# Tuning a nanobody against bacteriohemerythrin

The nanobody in this study covers two helices and their connecting loop on bacteriohemerythrin from Methyloversatilis. The surface combines a patch of valine, leucine and isoleucine side chains with both acidic and basic neighbours.

Target sequence: MSALTLKPEHVLGLPPMDDIHHEFMRLLAALDDAPDAGQLPVLDALLAHTEAHFAQEDVWMDASDFPPMHCHRGEHERVLEVLHEVRRLAAGGDHGIVRTLVRELPQWFEHHASTMDTVLAEHIAATGYIAETTLDGLVTT

Starting nanobody: QLQLVESGGGLVQAGGSMRLSCAASRNIEDYYVGWHRQAPGKQRELVAKIISESTDYADSVKGRFTISRDNTKNTVYLQMNSLKVEDTAVYYCAAWGLLGTNSYWGQGTQVTVSS

Predicted structure:
């Protein structure tokens, strides 16, 4: 069973974002636990969640006039490109690249959350913008 | 610390072939590995890259160059066929992580194609 979870120091104090981050880590843990033959459905769920996750943050950044949103959005686009490449290789039978992703993505997430997402959460708090989840697929019902 | 050492460069006649090697100090199975080249007075350009079984090539070398990997030797190769004078450059091996921004570079090896 995977030990991957959202660590307390990465909880930002913005409940809708924290809920999305919990689900991201849940899916990543499920991918870590998946046998090779079961990787693709879980990877597809992680990819779909991540697309919705980044799209929701785009809505918040735009609506709150977040000044560095282009840098934040650019990092999101870079990561999505990597996830799509991993999905393509996994579909061709490369189970090892999925294991590499599971090792690297939590490290990327910890850095991204502690830097870019923290700055966004601080901006939202400082401006009084009310961030609400408006997109589907972000938390398992 | 990942160290990369290129070898195999030298002088070759136009139309000839040459194989470059990039030996890594440890396992590079999970890395992108690529060959870049820099001709005199030109910007360094990526000519080929490999991750897992996926390869990609610059248009100027497609069909002539082949990148390959031998994970048992921690080595990546660039097979260069139908060489042209325009392929003359210092060729660099580089490696970079799937999600990381860190990159590792070799010292470069000179390839000179004479007409």
């Amino acid at each position: 069973m995977s030990a991957l979870t959202l660590k307390p120091e990465h909880v930002l104090g913005l409940p809708p974002m924290d809920d999305i981050h919990h689900e991201f880590m849940r899916l990543l843990a499920a991918l870590d636990d998946a046998p090779d033959a079961g990787q693709l459905p879980v990877l597809d769920a992680l990819l779909a969640h991540t697309e919705a996750h980044f799209a929701q943050e785009d809505v918040w950044m735009d609506a709150s006039d977040f000044p560095p949103m282009h840098c934040h959005r650019g990092e999101h686009e870079r990561v999505l490109e990597v996830l799509h490449e991993v999905r393509r290789l996994a579909a061709g039978g490369d189970h090892g690249i999925v294991r590499t992703l599971v090792r690297e993505l939590p490290q990327w997430f910890e850095h991204h959350a502690s830097t870019m997402d923290t700055v966004l959460a601080e901006h939202i708090a400082a401006t009084g913008y009310i961030a609400e989840t408006t997109l589907d697929g972000l938390v398992t019902t | 610390q990942l160290q990369l050492v290129e070898s195999g460069g030298g002088l070759v006649q136009a139309g000839g072939s040459m194989r470059l090697s990039c030996a890594a100090s440890r396992n590079i199975e999970d890395y992108y590995v690529g060959w870049h080249r820099q001709a005199p007075g030109k910007q360094r350009e990526l000519v080929a890259k490999i991750i897992s079984e996926s390869t990609d090539y610059a248009d100027s070398v497609k069909g002539r160059f082949t990148i390959s990997r031998d994970n048992t030797k921690n080595t990546v190769y660039l097979q260069m066929n139908s060489l042209k004078v325009e392929d003359t450059a210092v060729y660099y091996c580089a490696a970079w992580g799937l999600l990381g921004t860190n990159s590792y570079w070799g010292q470069g090896t000179q390839v000179t194609v004479s007409s």

Every structure and outcome here is computed, by comparing predicted interfaces, and none is measured. Residues are numbered sequentially along each chain, without an antibody numbering scheme.

All three binding loops take part at the start. In CDR1, Asp30 meets target Thr100 and Arg103. In CDR2, Ile51 rests against target Ile97, Ser52 hydrogen-bonds to target Asp94, and Ser54 lies against target Leu89. In CDR3, Leu98 and Leu99 cover the hydrophobic patch around target Val82. Each variant is made from, and compared with, the incumbent, meaning the best design so far.

## 1. I51W

With I51W in place, predicted binding is far weaker than for the starting design. Binder Ile51 fits against target Ile97, whereas the tryptophan variant cannot be placed reliably on the target. The large indole ring is probably a poor match for a site occupied by a compact aliphatic side chain.

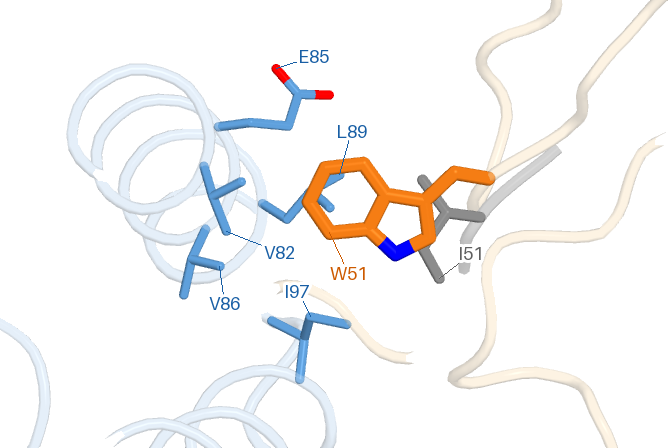
I51W near target Glu85, Leu89 and Ile97, with the old side chain gray, the new one orange and target residues blue. Here and below, any dashes link polar atoms that lie close in one sampled model; the description keeps to bonds found in a majority of the models.

## 2. I51S

The I51S variant falls far short of the incumbent in modelled binding, and it too lacks a dependable pose. Serine is small and polar, so crowding is an unlikely cause. More plausibly, target Ile97 loses the nonpolar partner that binder Ile51 supplies.

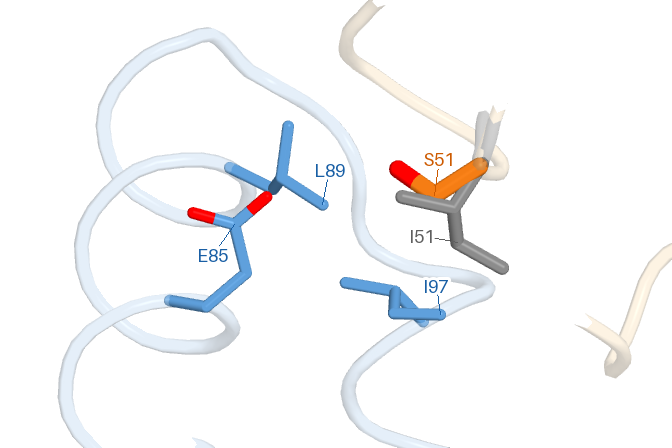
I51S laid onto the earlier design's pose, beside target Glu85, Leu89 and Ile97.

## 3. Y32A

Relative to the incumbent, Y32A weakens the predicted association. Tyr32, in CDR1, only grazes target Glu85, and alanine makes no lasting contact. Nearby, binder Asp30 loses its hydrogen bond and packing with target Thr100, which suggests that the tyrosine helps position its loop.

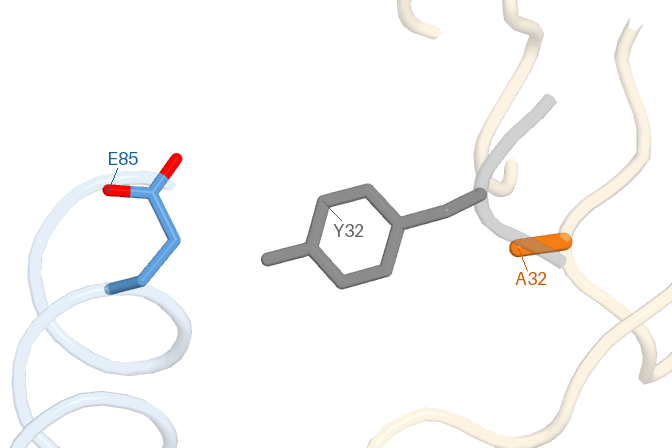
Y32A beside target Glu85.

## 4. L98I

L98I is predicted to enhance affinity, and the variant becomes the incumbent. Both isomers contact target Val82, Thr100 and Leu101, but isoleucine exchanges target Val86 for Glu104. In CDR1, Glu29 gains a salt bridge to target Arg103, and Asp30 now packs against that arginine. Branching closer to the backbone may seat CDR3 in a way that also benefits CDR1.

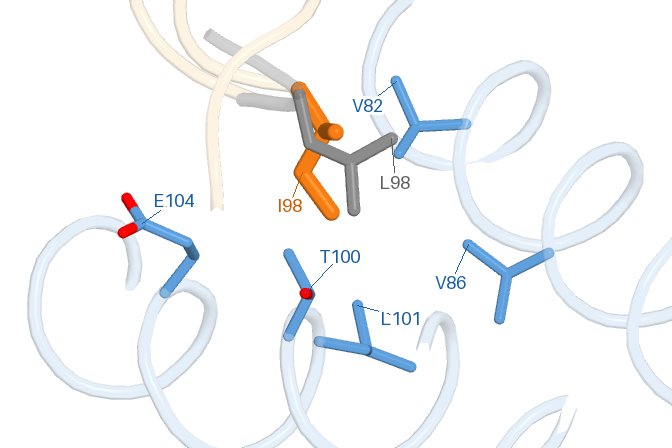
L98I among target Val82, Val86, Thr100, Leu101 and Glu104.

## 5. I51W

Computed affinity following I51W, now on the L98I background, decreases sharply. The nanobody shifts, and its tryptophan lies against target Glu85 instead of Ile97. Binder Ile98 picks up contacts with target Ile97 and Glu104, but binder Glu29 and Asp30 lose their salt bridges to target Arg103, and Asp30 approaches the similarly charged target Asp94. Accommodating the ring apparently costs CDR1 its charge pairing.

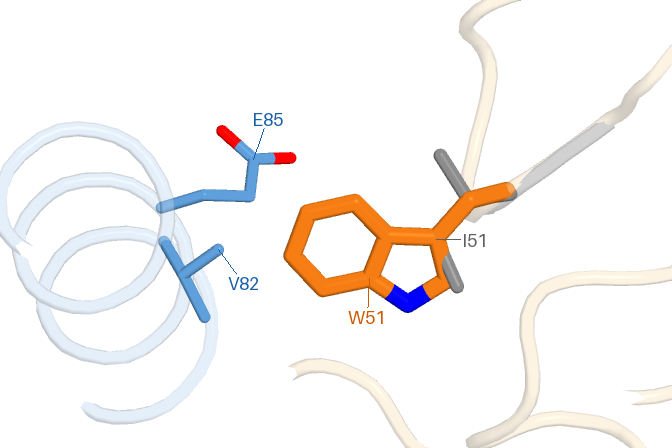
I51W near target Val82 and Glu85, with the old binder laid onto the new pose.

## 6. D30W

With D30W in place, binding is expected to be far weaker than for the incumbent. Binder Asp30 hydrogen-bonds to target Thr100 and forms a salt bridge with target Arg103. Tryptophan removes the charge and adds considerable bulk, either of which could explain why no reliable pose emerges.

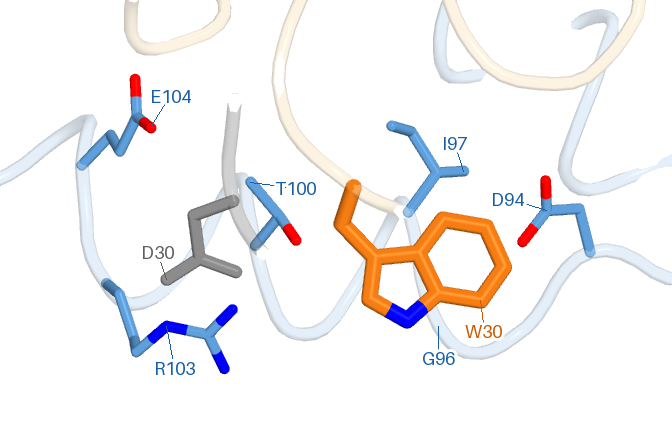
D30W near target Thr100, Arg103 and Glu104.

## 7. S54V

The S54V variant greatly underperforms the incumbent in predicted binding, and its placement is uncertain. In the incumbent, binder Ser54 touches target Leu89 and hydrogen-bonds to target Asp94. Valine might suit the leucine, but it has no hydroxyl to offer the aspartate, and its branching may crowd the site.

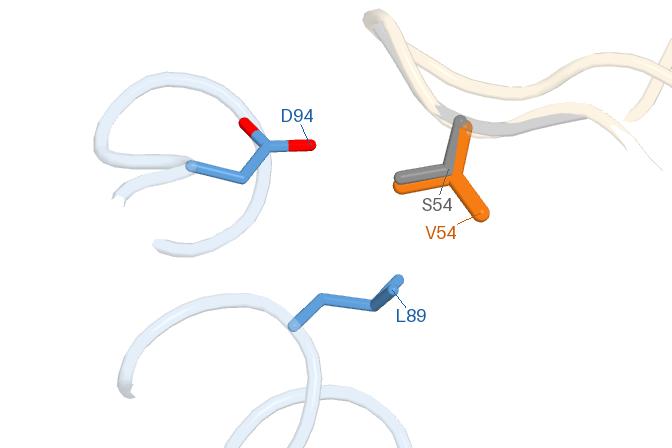
S54V laid onto the earlier design's pose, beside target Leu89 and Asp94.

## 8. I51V

Relative to the incumbent, I51V strengthens the modelled association and is carried forward with L98I. Valine rests against target Ile97 just as isoleucine does, so the contacts do not explain the gain. Taken with the tryptophan and serine variants, the result suggests a preference for a small, nonpolar side chain.

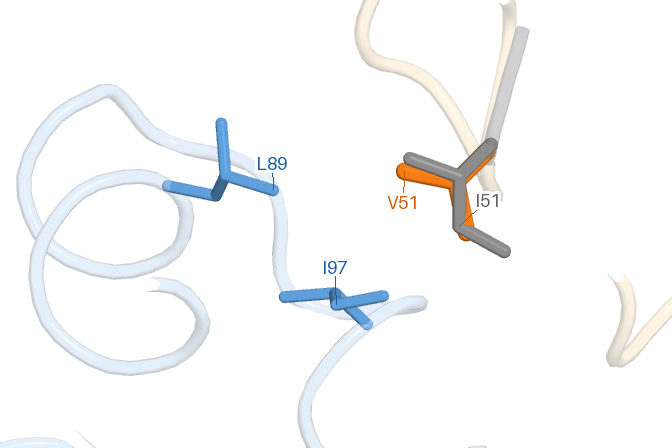
I51V beside target Leu89 and Ile97.

## 9. Y32S

Y32S is predicted to diminish affinity severely. Binder Tyr32 still only brushes target Glu85, yet the serine variant has no trustworthy pose. So slight a contact hardly accounts for the loss. Since alanine also fares poorly, the aromatic ring may support the nanobody's own binding conformation.

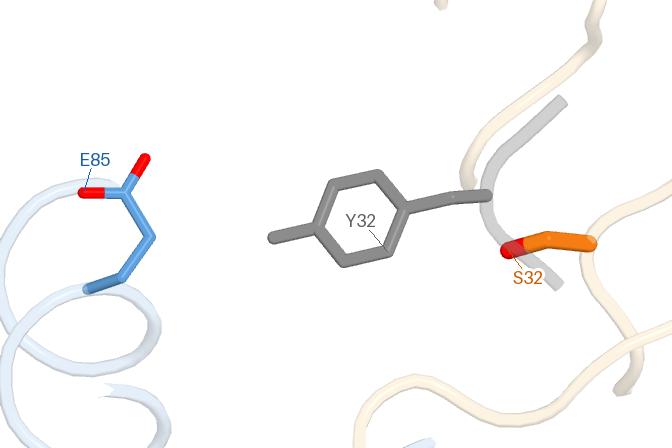
Y32S beside target Glu85.

## 10. D30R

Following D30R, computed affinity drops far below the incumbent's. The new arginine forms a salt bridge with target Glu104, whose charge is unfavorable to binder Asp30. However, the hydrogen bond to target Thr100 disappears, as do the salt bridges from binder positions 29 and 30 to target Arg103. The new pairing seems to be poor compensation.

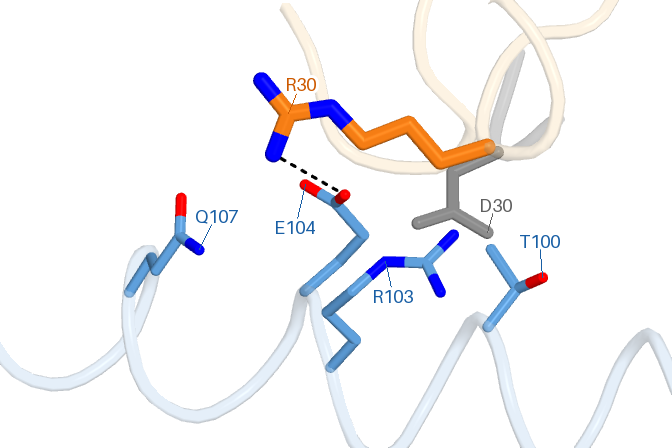
D30R among target Thr100, Arg103, Glu104 and Gln107.

## 11. E53R

With E53R in place, modelled binding is much weaker than for the incumbent. Despite their like charges, Glu53 in CDR2 packs against target Asp94 and shares a backbone hydrogen bond with it. Arginine forms no salt bridge and merely skims target Gly93 and Asp94. Binder Ser52 gains contact with target Gly96, but binder Glu29 loses its bridge to target Arg103, and binder Asp30 leaves target Thr100. Local fit appears to outweigh charge here.

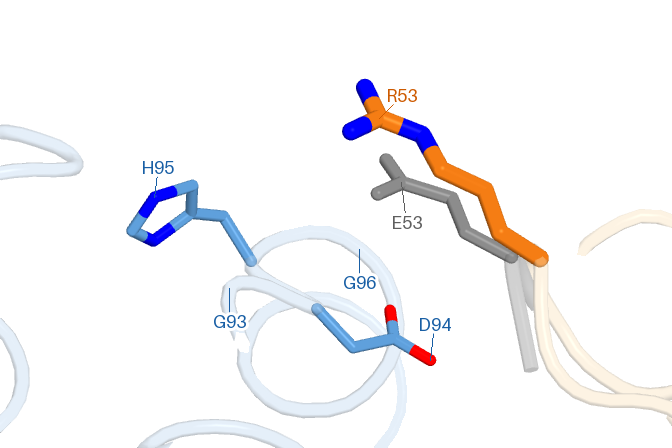
E53R beside target Gly93, Asp94, His95 and Gly96.

## 12. T101E

The T101E variant roughly parallels the incumbent in predicted binding and is not kept. Thr101, in CDR3, makes only glancing contact with target Arg78. Glutamate lies near the like-charged target Glu75 with little apparent penalty, suggesting a peripheral position.

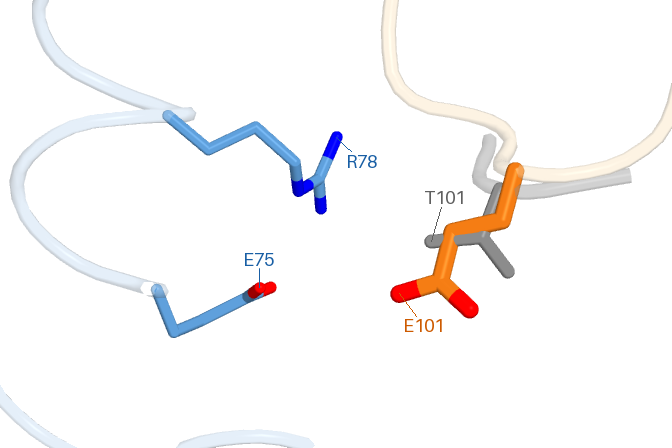
T101E near target Glu75 and Arg78.

## 13. D30N

Relative to the incumbent, D30N weakens the computed association. Asparagine keeps the hydrogen bond and packing with target Thr100, but offers target Arg103 a hydrogen bond in place of a salt bridge. Because the shape scarcely changes, the comparison suggests that the negative charge itself is useful, even close to target Glu104.

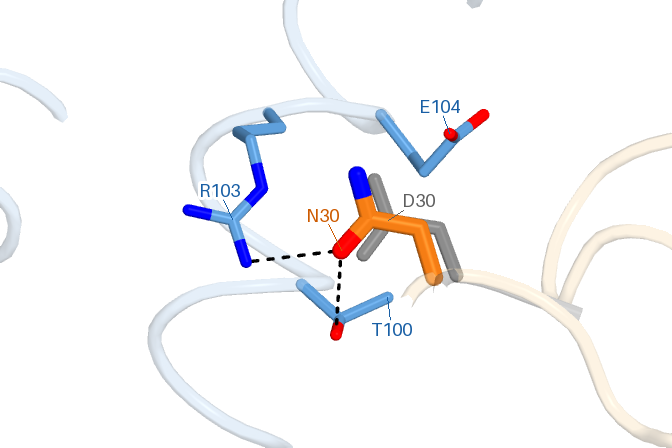
D30N beside target Thr100, Arg103 and Glu104.

## 14. E53D

E53D is expected to diminish affinity greatly. Aspartate keeps the charge but is one methylene shorter, and the packing and backbone hydrogen bond with target Asp94 dwindle to a faint touch. Binder Glu29 again loses its bridge to target Arg103. As with arginine, glutamate's particular fit seems hard to reproduce.

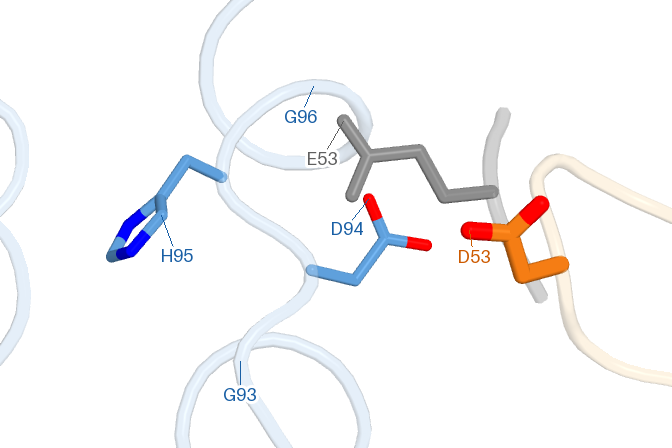
E53D beside target Gly93, Asp94, His95 and Gly96.

## 15. D30L

Predicted affinity following D30L, with the incumbent as reference, decreases steeply, and no convincing pose is found. Leucine branches like aspartate, but its side chain can neither hydrogen-bond to target Thr100 nor pair with target Arg103. The missing polar interactions are the likely cause.

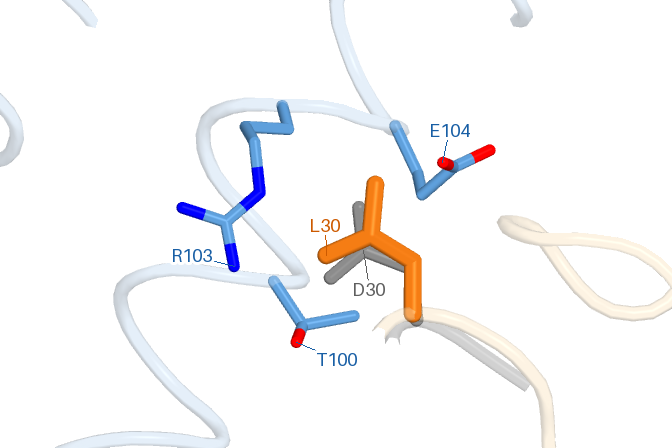
D30L laid onto the earlier design's pose, near target Thr100, Arg103 and Glu104.

## 16. G97R

With G97R in place, predicted binding is stronger than for the incumbent, so the replacement joins L98I and I51V. Gly97, in CDR3, has no persistent target contact, whereas arginine reaches target Glu104 and forms a salt bridge. Binder Ile98 also regains packing against target Val82, a contact that comes and goes among the models. Unlike D30R, this replacement engages the glutamate without sacrificing the bridges to target Arg103, which probably explains the different outcome.

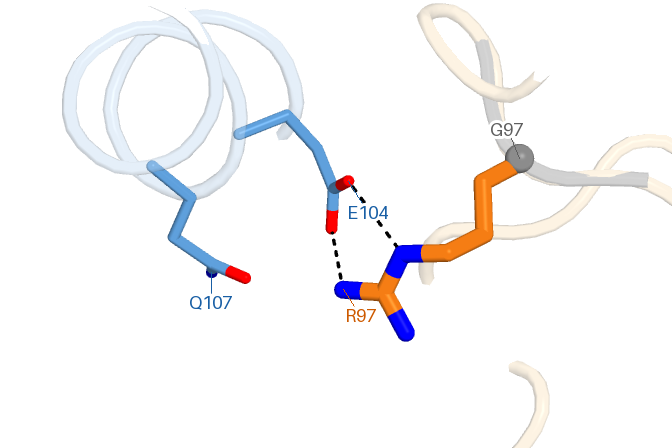
G97R near target Glu104 and Gln107.

## 17. R97D

The R97D variant trails far behind the new incumbent in modelled binding. Aspartate loses the bridge to target Glu104 and finds no stable partner, perhaps because the two acids repel. Binder Leu99 gains contact with target Trp108, but binder Ile98 and Thr101 lose their packing against target Val82 and Arg78, respectively.

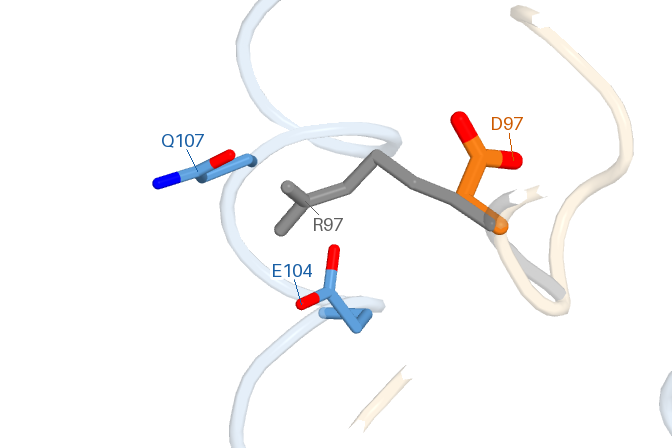
R97D near target Glu104 and Gln107.

## 18. T101V

Relative to the incumbent, T101V leaves the predicted association about the same, and threonine stays. Binder Thr101 now packs against target Arg78, and the similarly shaped valine does likewise. The hydroxyl therefore seems dispensable.

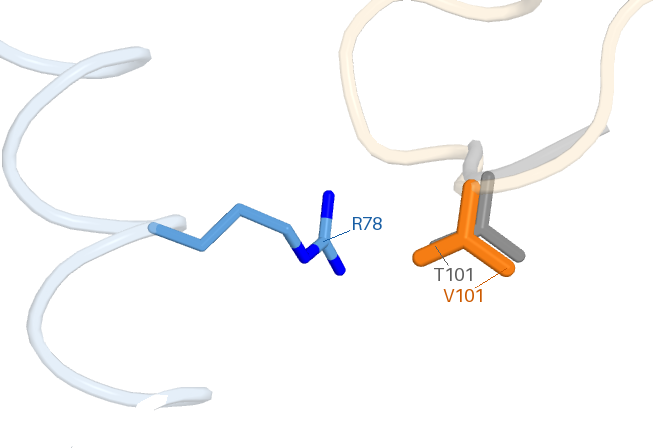
T101V beside target Arg78.

## The resulting design

The best design carries I51V, G97R and L98I. Its predicted binding is far stronger than that of the starting nanobody, and its interface is modelled with confidence.

Final sequence: QLQLVESGGGLVQAGGSMRLSCAASRNIEDYYVGWHRQAPGKQRELVAKIVSESTDYADSVKGRFTISRDNTKNTVYLQMNSLKVEDTAVYYCAAWRILGTNSYWGQGTQVTVSS

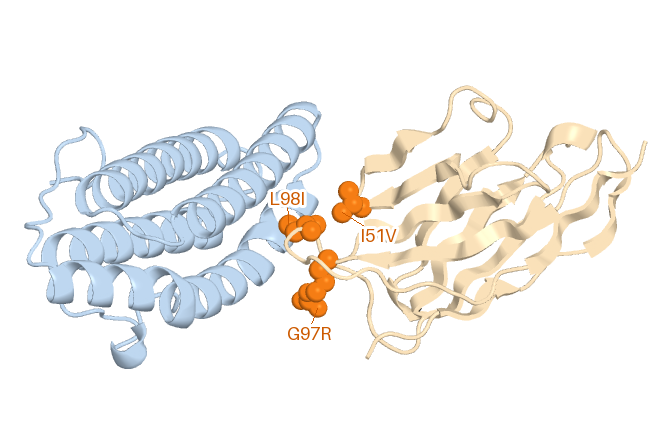
The final complex, with the target pale blue, the binder pale orange and the side chains of I51V, G97R and L98I as orange spheres.

## What this target wants from a binder

The predictions favor aliphatic side chains over the hydrophobic patch. Binder Val51 meets target Ile97, binder Ile98 covers target Val82, Thr100 and Leu101, and binder Leu99, which is never varied, lies against target Val79, Val82 and Leu105.

Around the patch, they favor specific polar partners: binder Glu29 and Asp30 for target Arg103, binder Arg97 for target Glu104, and binder Ser52, Glu53 and Ser54 for hydrogen bonds to target Asp94. Binder Tyr32 appears worth keeping despite its slight contact, while binder position 101 tolerates both glutamate and valine.

On the binder, the predictions argue against tryptophan or serine at 51, losing the negative charge at 30, small residues at 32, valine at 54 and aspartate at 97. They also disfavor arginine or aspartate at 53, where glutamate is preferred even beside a target residue of the same charge.